The binder covers a mostly helical surface of H-NS/StpA-binding protein 2 from Serratia, where tyrosines and a methionine lie among acidic side chains beside a short loop. It is a nanobody, and all three of its CDR loops reach this surface. Structures and effects on binding both come from computer modelling, not from measurement.

Target sequence: MTSTIDYLMTFRKCSSLDSLEKVYDKLNYSLTDDNEMSNMYRAADHRRAELVSGKLFDLGRVPKSLWAQVL

Starting nanobody: QWQLVESGGGLVQAGGSLRLSCTASGRPLRIYDTGWYRQTAGNEREWVAYIRPLFGPYYADSVKGRFTISRDNAKNTVYLQMNSLKPEDTAVYYCAAARPGPGRFRRPGGIDSWGQGTPVTVSS

Structure prediction before any mutation:
Amino acid sequence: MTSTIDYLMTFRKCSSLDSLEKVYDKLNYSLTDDNEMSNMYRAADHRRAELVSGKLFDLGRVPKSLWAQVL
Amino acid sequence: QWQLVESGGGLVQAGGSLRLSCTASGRPLRIYDTGWYRQTAGNEREWVAYIRPLFGPYYADSVKGRFTISRDNAKNTVYLQMNSLKPEDTAVYYCAAARPGPGRFRRPGGIDSWGQGTPVTVSS
Repeated sequence: MTSTIDYLMTFRKCSSLDSLEKVYDKLNYSLTDDNEMSNMYRAADHRRAELVSGKLFDLGRVPKSLWAQVL
Repeated sequence: QWQLVESGGGLVQAGGSLRLSCTASGRPLRIYDTGWYRQTAGNEREWVAYIRPLFGPYYADSVKGRFTISRDNAKNTVYLQMNSLKPEDTAVYYCAAARPGPGRFRRPGGIDSWGQGTPVTVSS
């Protein structure tokens, strides 16, 4: 099962909300497991917040709010 | 056990308002595209409005400005506030949920789960 952090690294390649929506749809197309869908949702939600903020982040660093997803 | 249960339908005069509710059990709505279809006698179901996990909302042209969709994730419930109702809004309204995907909610064949339907009648 792909983790929230693995999905976040994927979504961090998206530099716009439009591209985030397209990649999100593409990845969800074949998912049927609610837990994996939830992991993806959390990652996409985090990336959406990064993009909306307009700030530059260390895109290689695991956000503190997601540490429980790793552990 | 993925179930959608609608409520709030009924009879209303033109110009009036109704609020439809749809509560899901078994799966969290916040990871699904969720919304409403409607069907008149002898016609195919048509999408009305939907809200996506992180995007939207989206509305059919015929209801823009009059209908508002919202979601309460804590209650696992989606709402359709219908204002300025017209006789042509008369239909059976169905709650619908679909996995996210390109154009998936806009096609009836793309819907993963349907509610039982709640009839709405708008009298002139």

Residues are numbered sequentially along each chain, with no antibody scheme. Replacements are always in the binder. Each variant is built on and compared with the reference, the best design so far, beginning with the starting nanobody.

L54K, in CDR2, ranks far lower. The leucine rests against target Y41, A44, D45 and R48, while the lysine variant has no reliable pose. The cost of partly burying a charge is a plausible cause, even with an acid nearby.

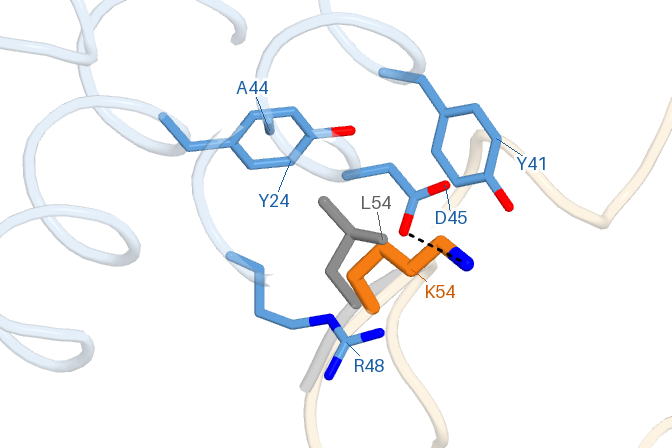
L54K beside target Y41, A44, D45 and R48, with the old side chain gray, the new one orange and target residues blue. Only one of the repeated predictions is pictured each time, with dashes for its possible hydrogen bonds; some don't hold up in repeat predictions, and the text doesn't count them.

With P100G, in CDR3, computed binding goes down. The proline lies against target Y24 and N28. Glycine removes that ring and may loosen the loop, though the modelled complex is too uncertain to show new contacts.

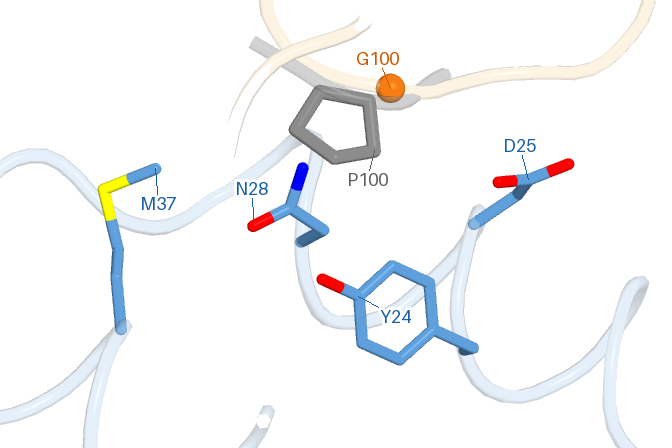
P100G near target Y24, D25, N28 and M37.

Together, P53F, L54D and R104I are expected to reduce affinity sharply. In the reference, binder P53 and L54 both touch target Y41, and binder R104 hydrogen-bonds to the backbone of target Y29. The variant cannot be placed with confidence. A charge at position 54 is again suspect, but the three effects cannot be separated.

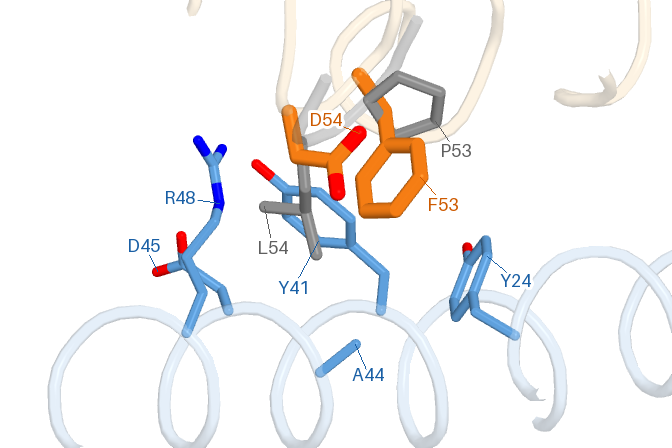
L54D and P53F beside target Y24, Y41, A44 and D45.

R99K, in CDR3, ranks higher and becomes the reference. Arginine hydrogen-bonds to the backbone of target L31 and touches target M37, whereas lysine bonds to the target backbone at N28, Y29 and L31. Its compact ammonium group probably fits better among the carbonyls exposed where the helix ends. The gain comes even though binder R104 lets go of target Y29.

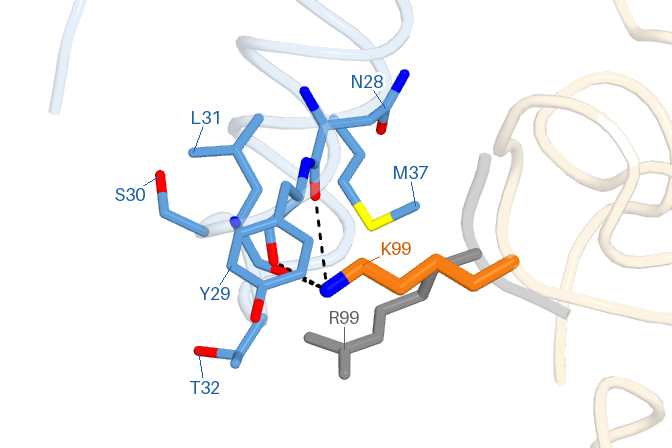
R99K with target N28, Y29, L31 and M37.

On this new reference, P100G ranks lower. Where proline sits against target Y24 and N28, glycine only grazes D25 and N28, and binder K99 loses its hydrogen bond to target N28. In this setting the ring seems both to supply contact and to help position its neighbour.

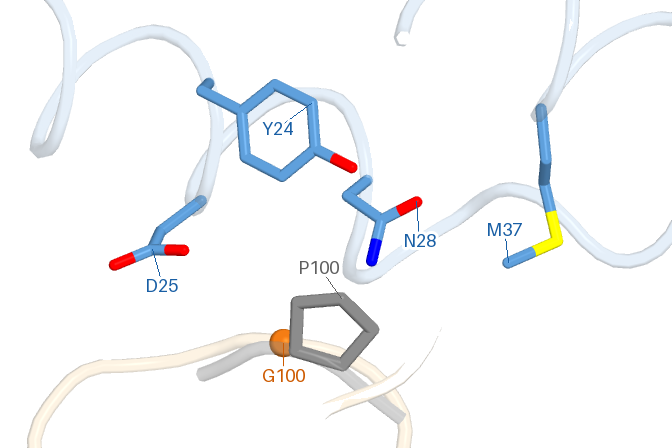
P100G beside target Y24, D25 and N28.

Combining R30W, L54I and F55L leaves computed binding about the same, so the reference stays. Tryptophan keeps the arginine's contact with target Y41 without placing a positive charge near target R42. Isoleucine retains target Y24, Y41 and A44 and adds L20, but loses D45 and R48. Leucine at 55 touches target L17 as well as E21. These hydrophobic replacements appear tolerable together, although gains and losses may cancel.

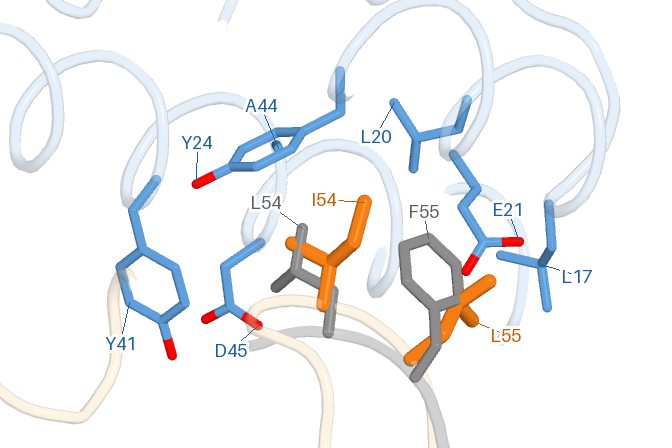
L54I and F55L among target L17, L20, E21, Y24, Y41 and A44.

The variant with R27K, R52I and K99I ranks far lower. The original residues make, respectively, a salt bridge to target D34, salt bridges to target E21 and D25, and hydrogen bonds to the target backbone. No trustworthy pose emerges, but isoleucine side chains can make neither kind of bond, which may explain the drop.

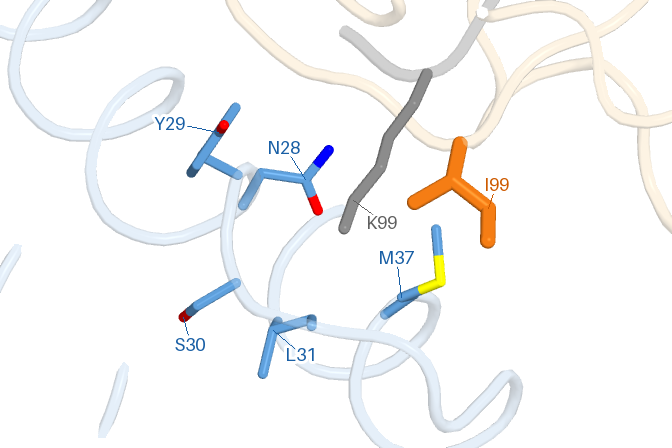
K99I near target N28, Y29 and L31.

Computed binding goes up with R30I, G103E and R106E, and all three are carried forward. Isoleucine, in CDR1, keeps the contact with target Y41 and removes a likely repulsion from target R42. Positions 103 and 106 make no lasting target contact before or after. Position 30 thus offers the clearest explanation, but the binder's more negative overall charge could also matter.

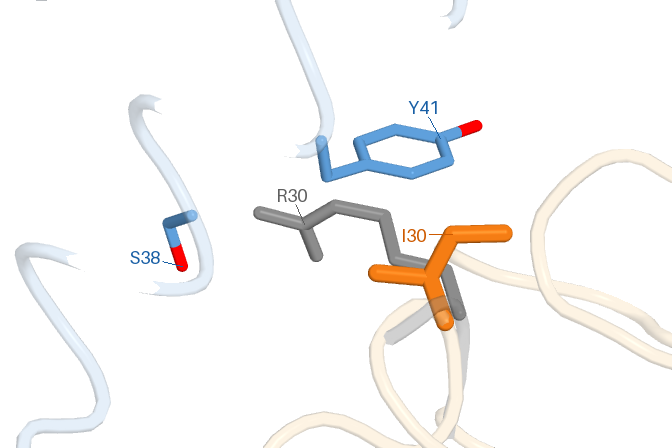
R30I beside target S38 and Y41.

I31L, Y32F and P100G together are expected to enhance affinity, and this variant becomes the reference. Binder L31 keeps the isoleucine's contacts with target D34, M37 and Y41, and its backbone gains a hydrogen bond to target N28. Phenylalanine gives up the tyrosine's bond to target D34 but stays on M37, which binder K99 now touches too. Glycine loses the proline's packing and only brushes the target. Since P100G alone ranks lower on both earlier references, the CDR1 replacements may outweigh its cost or change what the loop needs.

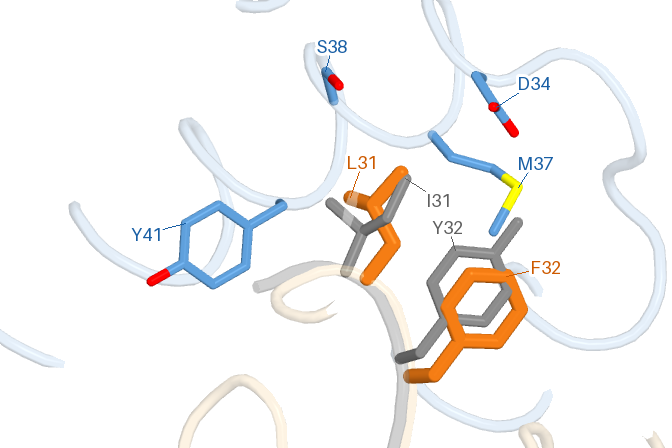
I31L and Y32F with target D34, M37, S38 and Y41.

R27K, in CDR1, ranks lower. Lysine preserves both the packing and the salt bridge with target D34, but binder L31 loses contact with that aspartate and binder K99 with target M37. Arginine's broader charged group may hold the surrounding interface in a better arrangement.

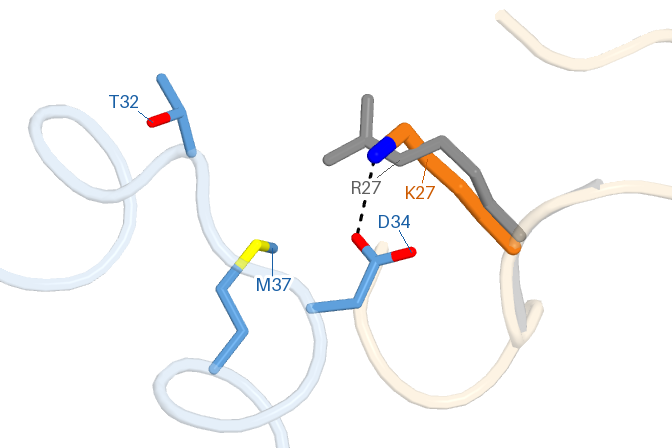
R27K near target T32, D34 and M37.

With I30E, L31I and K99R, computed binding goes down steeply. Glutamate still touches target Y41, though it brings a charge against the ring. Isoleucine at 31 loses target D34, and arginine keeps the backbone bonds but no longer packs against target N28 and Y29. Binder F32 also leaves target M37. The fit looks looser in several places, with no single replacement clearly responsible.

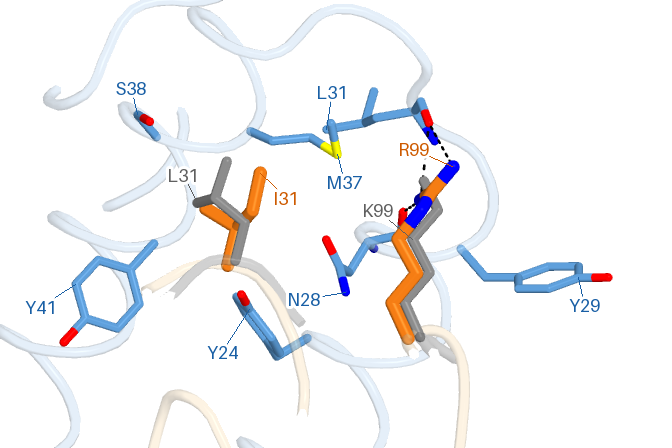
K99R and L31I among target N28, Y29, L31, M37 and Y41.

A variant carrying G26E, I30A and R52K ranks far lower. Binder R52 bridges target E21 and D25, whereas lysine pairs only with D25. Alanine hardly reaches target Y41, which isoleucine covers, and glutamate at 26 finds no steady partner. The lost salt bridge and thinner packing are both likely contributors.

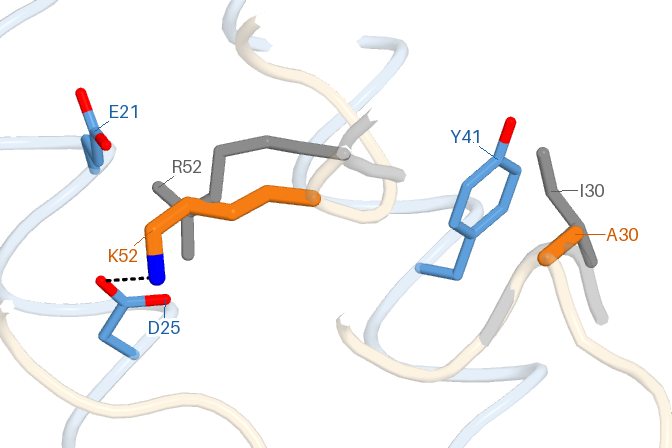
R52K and I30A with target E21, D25 and Y41.

R27K, F55Y and Y58R are together expected to reduce affinity. Tyrosine at 55 trades packing against target L17 for a hydrogen bond to its backbone, and position 58 only skims target E21 with either side chain. The contacts lost with R27K alone disappear again, along with the bond from binder K99 to target N28, so the CDR2 replacements need not be the cause.

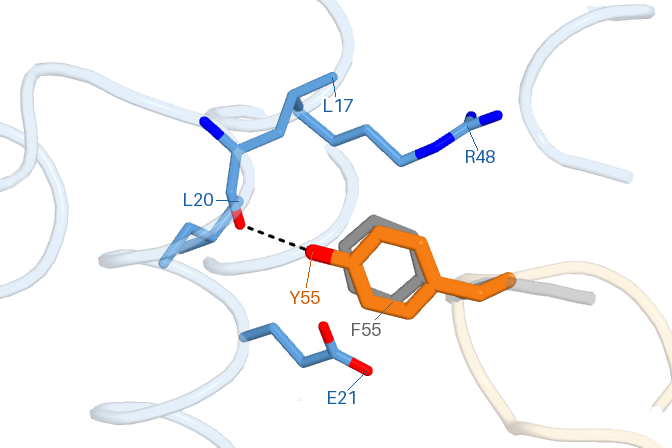
F55Y beside target L17, L20, E21 and R48.

F32Y sends computed binding down. Both rings lie on target M37, and the added hydroxyl gains no hydrogen bond. Binder L31 loses its bond to target N28 and its contact with D34, while binder F55 leaves target L17. Accommodating the hydroxyl may shift CDR1, which suggests that Y32F contributes to the earlier gain.

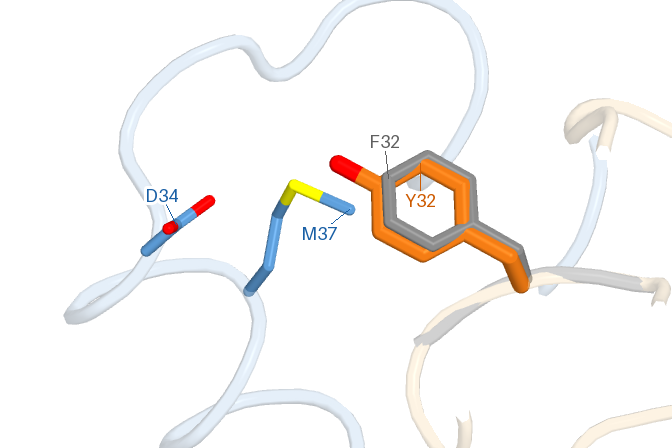
F32Y near target D34 and M37.

The combination of P28D, F32V and K99N ranks far lower. Valine scarcely reaches target M37, where phenylalanine packs. Asparagine still touches target N28 but lacks the lysine's bonds to the target backbone, and aspartate at 28 makes no stable contact. The new side chains at 32 and 99 are probably too short for these sites.

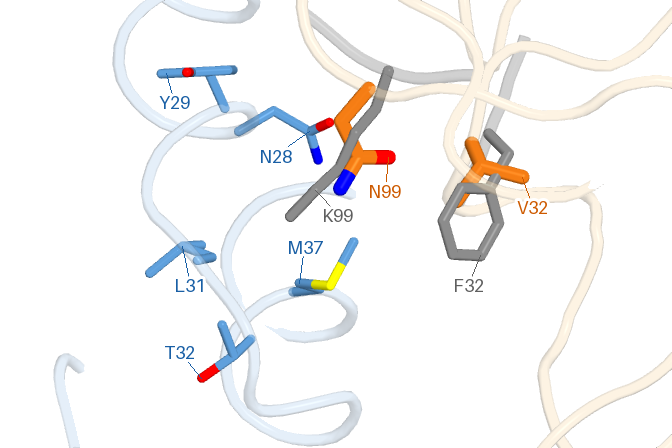
K99N and F32V with target N28, Y29, L31 and M37.

Computed binding goes down with I30E, L31P and K99R. Glutamate stays against target Y41. Proline loses the leucine's contact with target D34 while its backbone gains a bond to target Y24, and arginine keeps the backbone bonds but loses target M37. The drop is smaller than for the matching variant with L31I, so proline appears the better tolerated of the two in this combination.

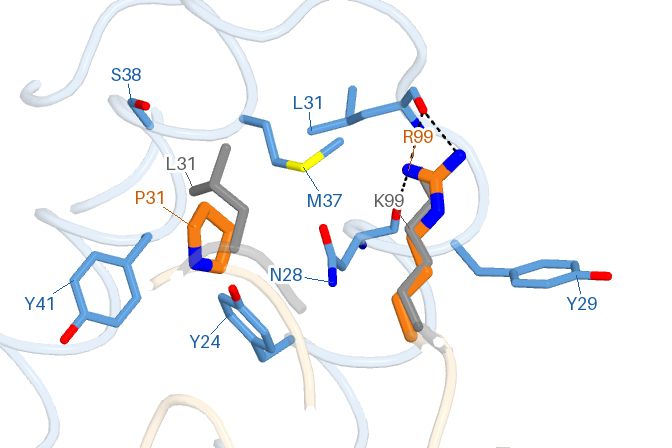
L31P and K99R among target Y24, N28, Y29, M37 and Y41.

F32Y, L54I and K99R together are expected to reduce affinity greatly. Tyrosine bonds to target D34 but leaves M37, position 54 loses its backbone bond to target R48, and arginine loses packing against target Y29 and M37. Single replacements already favor phenylalanine at 32 and lysine at 99, so the share due to L54I is unclear.

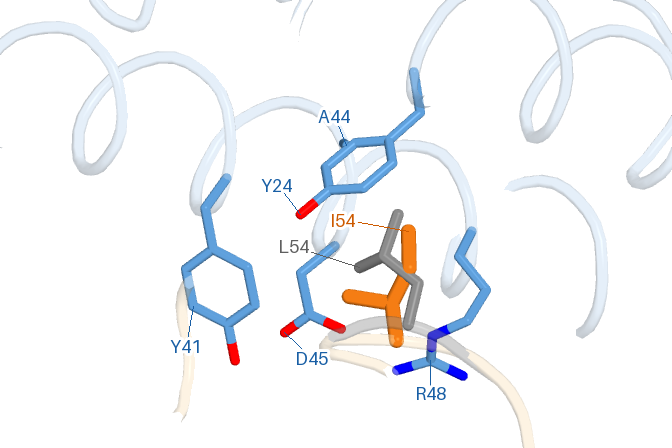
L54I beside target Y24, Y41, A44, D45 and R48.

The best design overall carries R30I, I31L, Y32F, R99K, P100G, G103E and R106E. It ranks far higher than the starting nanobody, and its interface is predicted with confidence.

Final sequence: QWQLVESGGGLVQAGGSLRLSCTASGRPLILFDTGWYRQTAGNEREWVAYIRPLFGPYYADSVKGRFTISRDNAKNTVYLQMNSLKPEDTAVYYCAAAKGGPERFERPGGIDSWGQGTPVTVSS

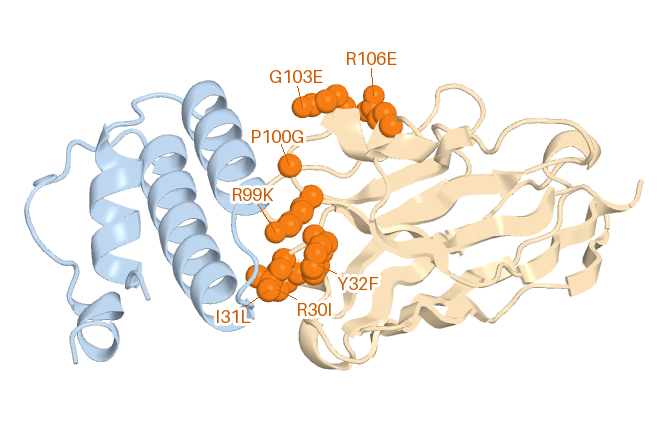
The final complex, with the target pale blue, the binder pale orange and side chains that differ from the start as orange spheres.

The predictions favor a binder that covers target Y24, M37 and Y41 with nonpolar side chains. In CDR1 these are I30, L31 and F32, with phenylalanine preferred to tyrosine. In CDR2 they are P53 and L54, with F55 extending the patch to target L17. Around this patch, the shape of each positive side chain appears to matter: arginine at 27 for target D34, arginine at 52 to span target E21 and D25, and lysine at 99 for the backbone around target N28 to L31. The choices at 27, 32 and 99 are supported by single replacements, while those at 30, 31 and 52 rest on combinations.

The same predictions argue against a charge at binder position 54 and, less directly, against charged or very small residues at 30 and short side chains at 32 or 99. Glycine at 100 is unfavorable alone and is carried forward only alongside I31L and Y32F, and the glutamates at 103 and 106 have no demonstrated role at the interface.